The target is an immunity protein 52 domain-containing protein from Burkholderiales.

Target sequence: MTCPDYRLVCTWGARSQTAQEIAHDVMRFSSAVLEVCPALQAWHYLAPKDKLVLLPDTVDEIRLKVLRPGNGARRGVAPDLILPVGFSALLLTSKKIDAACWMGHTGSDGGGLGSRVAINCPRRGDLAQVMTEPDMMERLFRIMVEVWQPDWARVSHTDMSDPEYAFPVHWMLYGREPLPPGLVLPDGVEVHGLTGAAGEVLAPGQYFVTTPGERFLYSHPEHKARCEALKRVLREAGWLPPVPAWA

Starting minibinder sequence: MTLKFILDLIVEFGGYDPDVFEKIVKKYGLDKKMSAPDARKIMKKKTDKHDDVALSLFLDAFEFYMF

Predicted starting complex, target first:
């Protein structure tokens, strides 16, 4: 009944977005995710005193009630745009331990943190089983890339035995830049564009799936060997960013 | 990278009330000078053991800013 702590993460650099634009993206995201994964039931935000309140269905209410300006608002920055620190938001499916959680931080001008959004999948319960099904995970991942238009995205779990845990190459990896020509991928790794049913391009670039059709486990010797081989190939090709010099 | 460093990021960029997270740090005896990976390991074990939603949310925020 217990799954790994899977996370779907999108990251990008500075993005000057207004609260209105961010709220619109939150509304588009929340709607699209519920459509493909009805087991989530509904998204909520936390009102004061940790009261769980259903996510509003208008951009204005999301902007006013759901988005949290960074602490730059205390410094007299205009409430609709806080460039140094941006806005954050948190959504939950419930107040239970088996809830899915979405977090986002964007609208920053790059002052220290790049922008990002993430879904933390629950570790147990029926929702965890549904969300972590391979096909469902890939559908959720594609929605994340389509709506948030990131530079990078990934599906990973938080196995700290990975020495590069700050930028893991685990189950799925997206990057918006094209691959160098002639790159040979490890056996079993799939690569896909972000195209819709009519062939339209939904986002630039491509994503990889290291364990198509099965849940990725970093502790599984074959899964680990495959994701490490992919990371090596992509790094040697100069496609991955440098490994951060974290502690 | 310490628990304090990540907590400061959560407060600065997330706009959260620091008192909420201070209560969790105190409740579980976390040391703010502890390395971020060690703090995460402890919190993950505690969330698996205690069904504490507040701790689970703190761990979610911690991981969000840690990576």
């Amino acid at each position: 009944m217990t799954c790994p702590d899977y996370r779907l993460v999108c990251t990008w650099g500075a993005r000057s977005q207004t609260a209105q634009e961010i709220a619109h993206d939150v509304m588009r995201f929340s709607s699209a995710v519920l459509e493909v994964c009805p087991a989530l039931q509904a998204w909520h935000y936390l009102a004061p005193k940790d009261k769980l309140v259903l996510l509003p269905d208008t951009v204005d209410e999301i902007r006013l009630k759901v988005l949290r300006p960074g602490n730059g608002a205390r410094r007299g920055v205009a409430p609709d745009l806080i460039l140094p620190v941006g806005f954050s938001a948190l959504l939950l499916t419930s107040k239970k331990i088996d809830a899915a959680c979405w977090m986002g931080h964007t609208g920053s001008d790059g002052g220290g943190l790049g922008s990002r959004v993430a879904i933390n999948c629950p570790r147990r319960g029926d929702l965890a089983q549904v969300m972590t099904e391979p096909d469902m995970m890939e559908r959720l991942f594609r929605i994340m890339v389509e709506v948030w238009q990131p530079d990078w995205a990934r599906v990973s779990h938080t196995d700290m035995s990975d020495p590069e845990y700050a930028f893991p190459v685990h189950w799925m990896l997206y990057g918006r830049e094209p691959l160098p020509p002639g790159l040979v991928l490890p056996d079993g790794v799939e690569v896909h564009g972000l195209t819709g049913a009519a062939g339209e391009v939904l986002a630039p670039g491509q994503y990889f799936v290291t364990t198509p059709g099965e849940r990725f486990l970093y502790s599984h010797p074959e899964h680990k060997a495959r994701c490490e081989a992919l990371k090596r190939v992509l790094r040697e090709a100069g496609w991955l960013p440098p490994v951060p010099a974290w502690a | 990278m310490t628990l304090k460093f990540i907590l400061d990021l959560i407060v600065e960029f997330g706009g959260y009330d620091p008192d909420v997270f201070e209560k969790i740090v105190k409740k579980y005896g976390l040391d703010k000078k502890m390395s971020a990976p060690d703090a995460r390991k402890i919190m993950k074990k505690k969330t698996d053991k205690h069904d504490d939603v507040a701790l689970s949310l703190f761990l979610d925020a911690f991981e969000f800013y840690m990576f």

All structures and binding effects described here are computed, not measured.

## Variant 1

Q: Suppose P37→F is introduced into the binder. What happens to its binding?

A: Little change is predicted, so the starting design remains the baseline. This helix 3 position trades contact with target M160 for target Y165, apparently an even exchange.

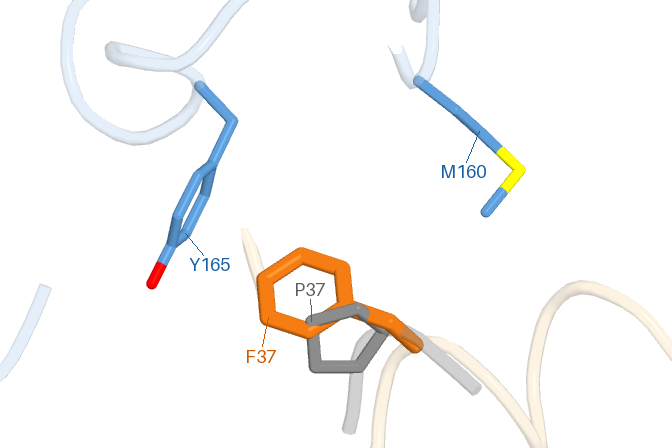
P37→F near target M160 and Y165, with the old side chain gray, the new one orange and target residues blue. These views use one predicted model apiece and draw its polar contacts as dashes; the text counts only contacts that most of the models share.

## Variant 2

Q: If I introduce T47→A, does predicted binding go down?

A: No, it holds steady, and the baseline stays. In helix 3, threonine only grazes target I97 and R124, and alanine still grazes I97, so there seems little to lose.

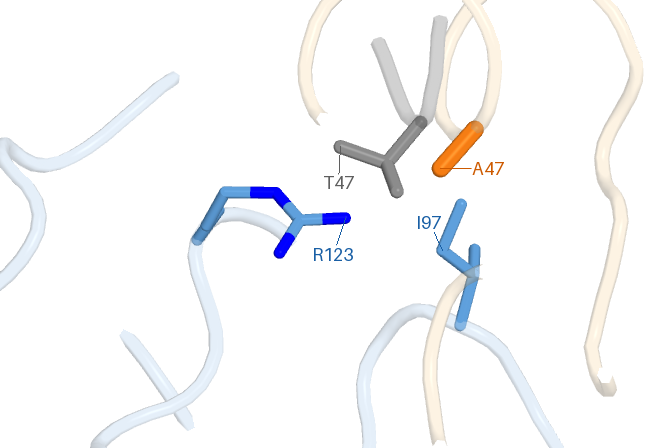
T47→A near target I97 and R123.

## Variant 3

Q: Any binding benefit from P37→F with D60→M?

A: None. The pair is a predicted liability. In helix 4, binder D60 touches target C101 and hydrogen-bonds to target N120. The variant cannot be placed reliably, so its contacts offer no explanation.

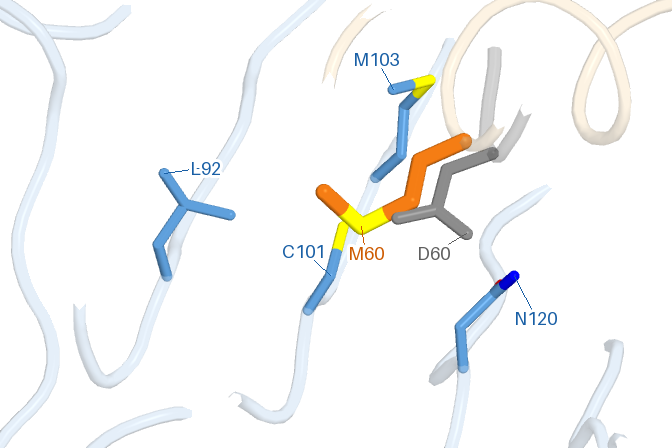
D60→M near target L92, C101, M103 and N120.

## Variant 4

Q: If built, would the R40→F variant beat the baseline at binding?

A: Yes, it is predicted to, and it becomes the baseline. This helix 3 position gives up a hydrogen bond to target T158 but now rests against both T158 and M160. An aromatic ring plausibly suits their nonpolar surfaces.

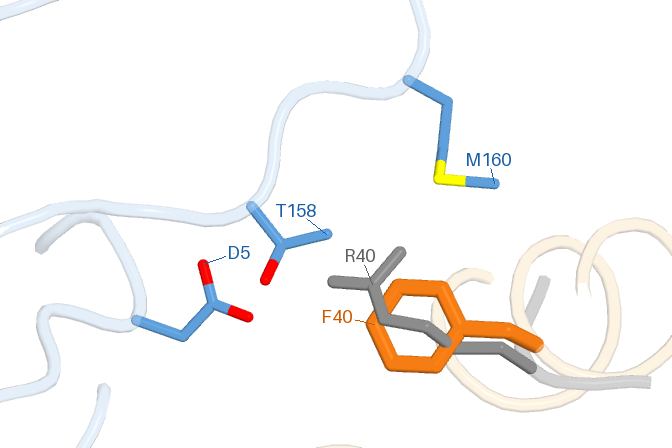
R40→F near target D5, T158 and M160.

## Variant 5

Q: Does the variant with F13→L and D60→M bind less or more avidly than the baseline?

A: More avidly, by prediction, and both mutations are kept. In helix 1, leucine retains contact with target H105 but loses packing against L113 and a backbone hydrogen bond to S88. Methionine replaces the hydrogen bond to target N120 with packing against C101 and N120. It may suit this uncharged patch, though neither mutation can take sole credit.

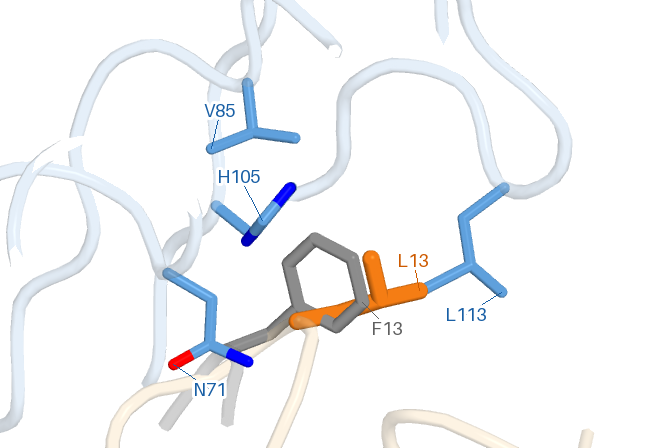
F13→L near target N71, V85, H105 and L113.

## Variant 6

Q: Suppose F40→H and K44→E enter helix 3. What happens to binding?

A: It is predicted to weaken sharply. Histidine keeps the contacts with target T158 and M160 but is more polar. Binder K44 forms a salt bridge with target D5 and a hydrogen bond to the T158 backbone. Glutamate instead puts negative charge beside D5, a likely cost despite its new bridge to target R123.

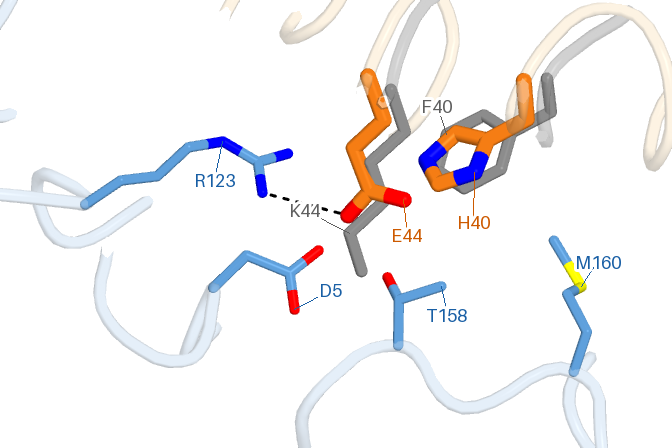
K44→E and F40→H near target D5, R123, T158 and M160.

## Variant 7

Q: If I introduce L13→V and D48→W, does predicted binding drop?

A: No, it stays level, and neither is kept. The shorter valine only brushes target H105, while tryptophan in helix 3 swaps a salt bridge with target R123 for packing against it. The effects may be small or may cancel.

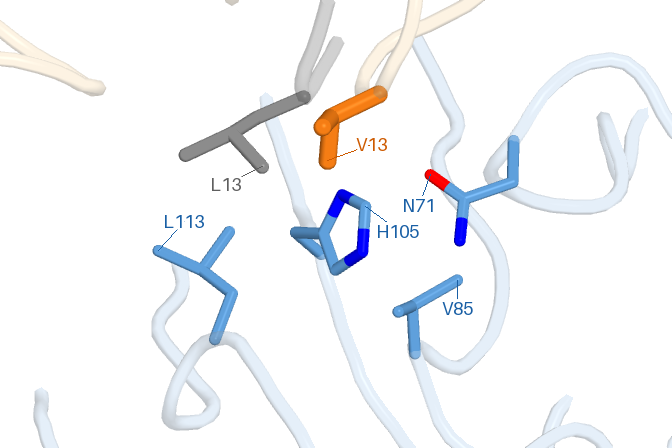
L13→V near target N71, V85, H105 and L113.

## Variant 8

Q: Any binding benefit from F40→T with V53→E?

A: None. A large loss is predicted. Threonine keeps contact with target M160 but loses T158. In helix 4, binder V53 lies against target K95, K96 and I97, whereas glutamate engages only K95, adding a salt bridge. Lost packing at either site may outweigh that bridge.

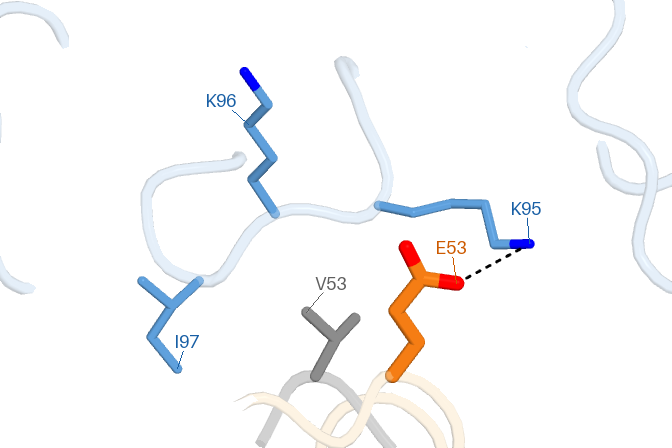
V53→E near target K95, K96 and I97.

## Variant 9

Q: Would a Y65→V variant beat the baseline at binding?

A: Probably not; they are predicted to be even, so tyrosine stays. In helix 4 it leans on target L113, which valine hardly reaches. New contacts elsewhere, including binder M66 against target W246, may compensate.

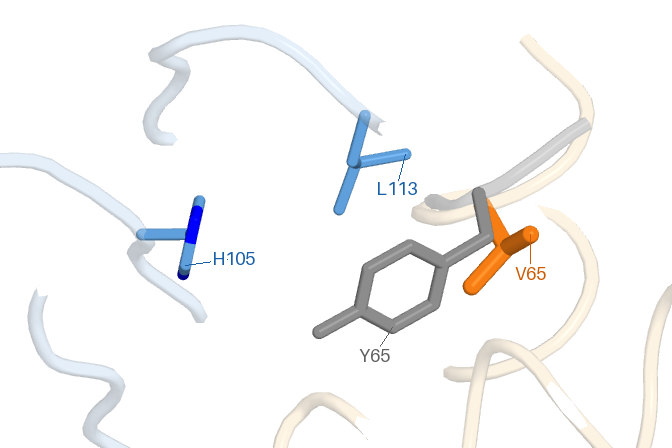
Y65→V near target H105 and L113.

## Variant 10

Q: With M1→F and D51→F, does the binder hold the target less or more avidly?

A: Far less avidly, as modelled. Both mutations lie in loops. Position 1 touches target W246 either way, while position 51 exchanges a salt bridge with target R124 for packing against K96 and I97. The lost charge pair is a plausible cause, but it is not isolated.

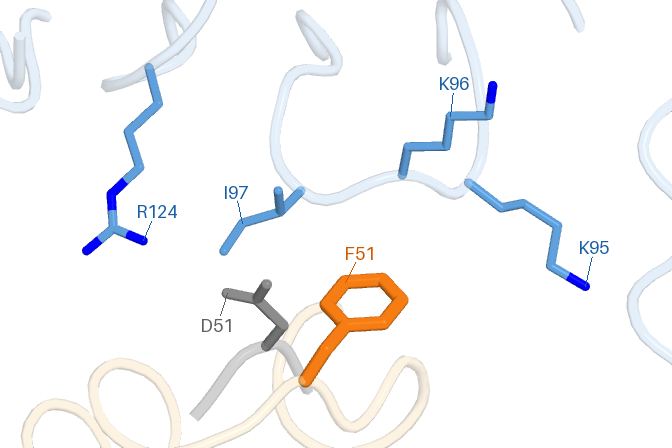
D51→F near target K95, K96, I97 and R124.

## Variant 11

Q: Suppose G15→A is made in a binder loop. How does binding respond?

A: It is expected to weaken. Glycine skims target R68, and alanine skims R68 and S88, which explains little. The loop may need glycine's backbone freedom.

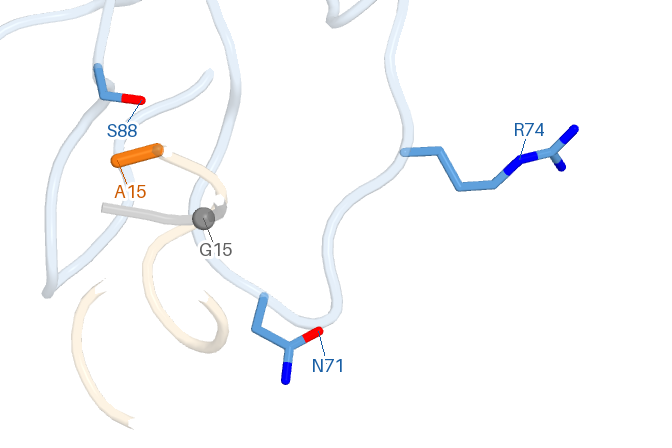
G15→A near target N71, R74 and S88.

## Variant 12

Q: If I put M60→Y and F64→H into helix 4, does predicted binding go down?

A: Yes, steeply, and no reliable complex emerges. In the baseline, binder M60 touches target C101 and N120, while binder F64 covers target M103 to H105 and R116 to A118. Histidine may be too polar for that strand surface, or tyrosine too bulky at position 60.

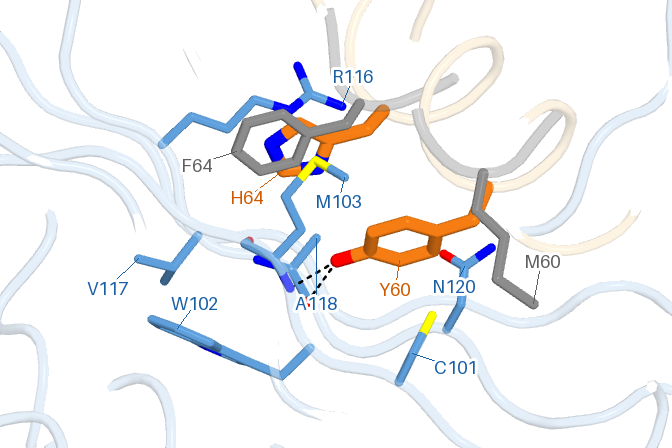
F64→H and M60→Y near target C101, M103, R116, A118 and N120.

## Variant 13

Q: Any binding benefit from Y65→I?

A: None. It is a predicted liability. Isoleucine loses tyrosine's contact with target L113 and only brushes R116. Since valine is tolerated here, losing the ring cannot be the whole reason, and the contacts leave the difference unexplained.

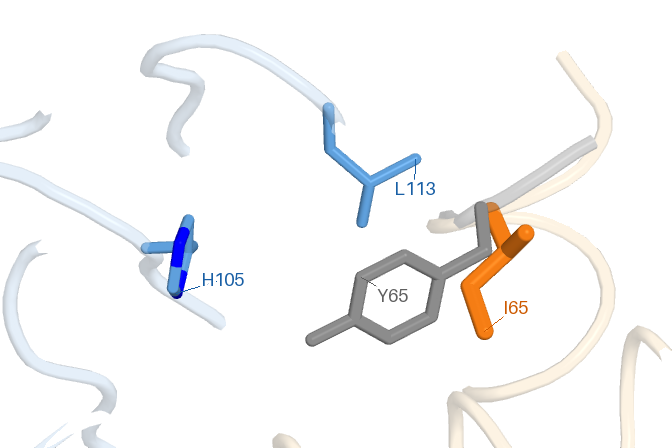
Y65→I near target H105 and L113.

## Variant 14

Q: If built, would a variant with Y65→Q and F67→N outbind the baseline?

A: No, it is predicted to fall far short, and its position on the target is uncertain. In the baseline, binder Y65 meets target L113, and the terminal F67 nestles against target T158, Y165 and A166. Polar amides probably replace this aromatic packing poorly.

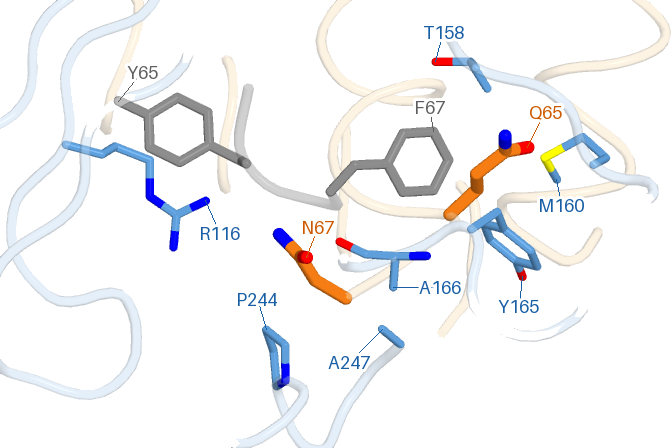
F67→N and Y65→Q laid onto the earlier design's pose, near target R116, T158, Y165 and A166.

## Variant 15

Q: Does the variant with Y16→H and F67→E bind less or more avidly?

A: Much less avidly, by computation. In a binder loop, histidine turns a glancing contact with target R68 into a hydrogen bond. Glutamate forms salt bridges with target R7, R116 and R154 but loses the ring's packing against T158, Y165 and A166. Charges are costly to remove from water, so the bridges may not repay that loss, though histidine could also contribute.

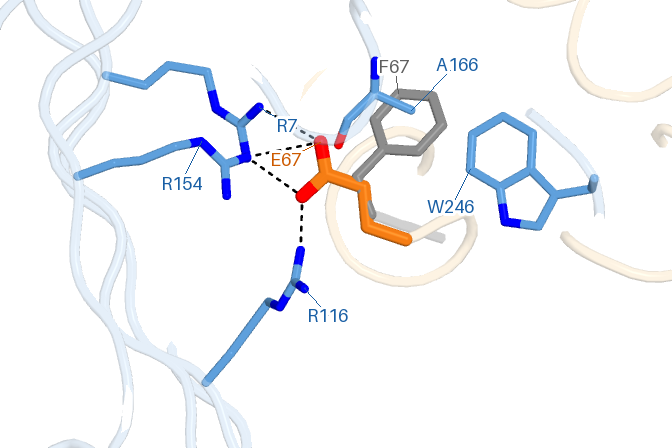
F67→E near target R7, R116 and R154, with the old binder laid onto the new pose.

## Variant 16

Q: Suppose V11→I and E63→D are introduced. What happens to binding?

A: It is predicted to weaken greatly. Position 11 in helix 1 makes no lasting target contact either way. In helix 4, aspartate keeps the salt bridge with target R7 but loses glutamate's hydrogen bonds to N120 and T158. Shorter reach is the likelier cause, although V11→I cannot be excluded.

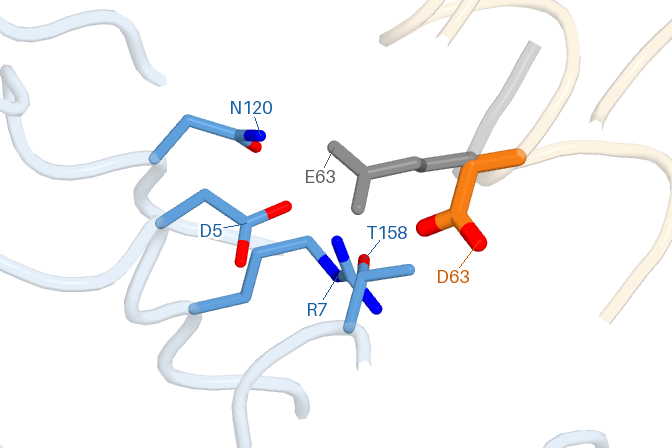
E63→D near target D5, R7, N120 and T158.

## Variant 17

Q: Any binding benefit from P37→F with S56→R?

A: Yes, a predicted benefit, and both join the baseline. In helix 4, serine scarcely reaches target I97, whereas arginine lies along it and hydrogen-bonds to the backbone of I97, A99 and C121. Position 37 goes from grazing target M160 and Y165 to resting against W246 and A247. P37→F alone is neutral in variant 1, which hints at arginine's long reach as the cause, but the ring's contacts differ here, so both may help.

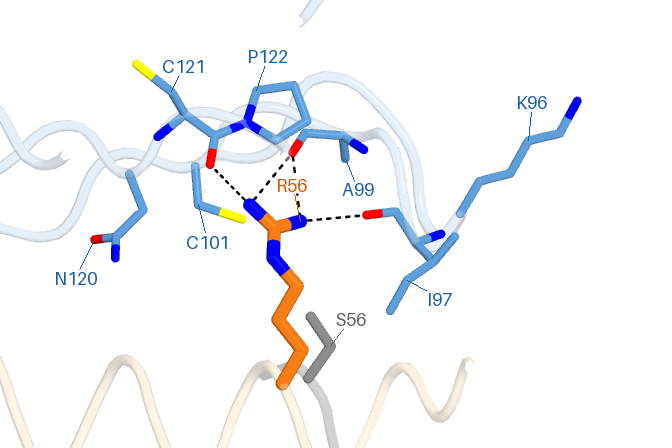
S56→R near target I97, A99 and C121.

## Variant 18

Q: Would a variant with L13→H and M66→F beat the baseline at binding?

A: No, it is predicted to fall short. Histidine settles against target L113, and phenylalanine in helix 4 against target W246, where the old side chains make only light contact. These gains do not explain the decline.

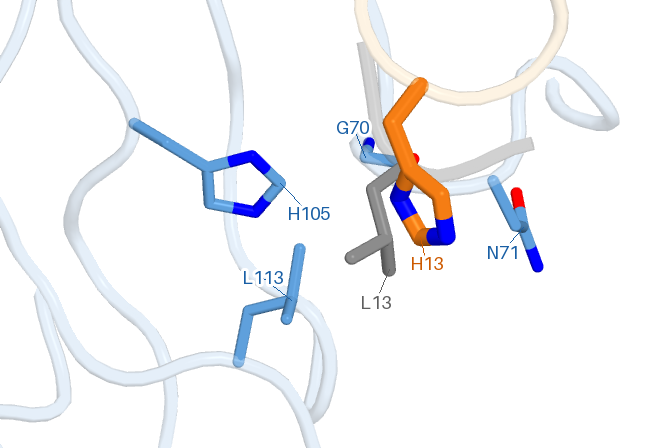
L13→H near target G70, N71, H105 and L113.

## The overall best

Variant 17 carries F13→L, P37→F, R40→F, S56→R and D60→M, and is predicted to bind far better than the starting design.

Final sequence: MTLKFILDLIVELGGYDPDVFEKIVKKYGLDKKMSAFDAFKIMKKKTDKHDDVALRLFLMAFEFYMF

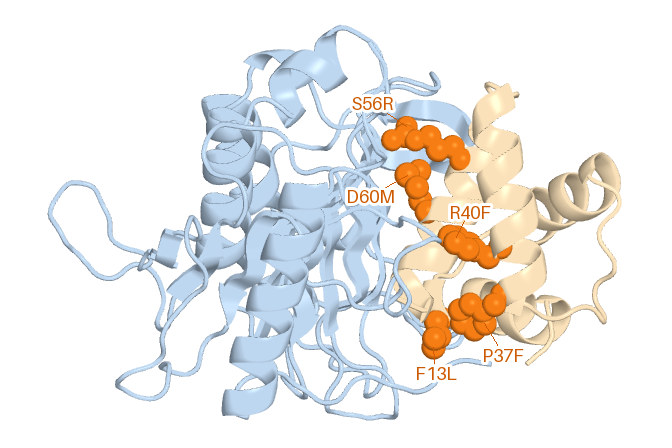
The final complex, with the target pale blue, the binder pale orange and side chains that differ from the start as orange spheres.

## What this target wants

The predictions favor an interface carried by binder helices 3 and 4 and the chain's end, although paired mutations leave most individual roles inferred. Nonpolar side chains supply the packing: M60 and F64 on the target's strands, F40 against target T158 and M160, F67 against target Y165 and A166, and V53 against target K96 and I97.

Around these, they favor polar side chains with suitable charge and reach: K44 for target D5, D51 for target R124, E63 for target R7 and T158, and R56 for the target backbone. Binder positions 47 and 48 appear more forgiving.

The predictions argue against replacing binder G15 with alanine or Y65 with isoleucine, shortening E63, reversing the charge of K44, or making positions 40, 53, 64 and 67 polar, even when a new salt bridge is on offer.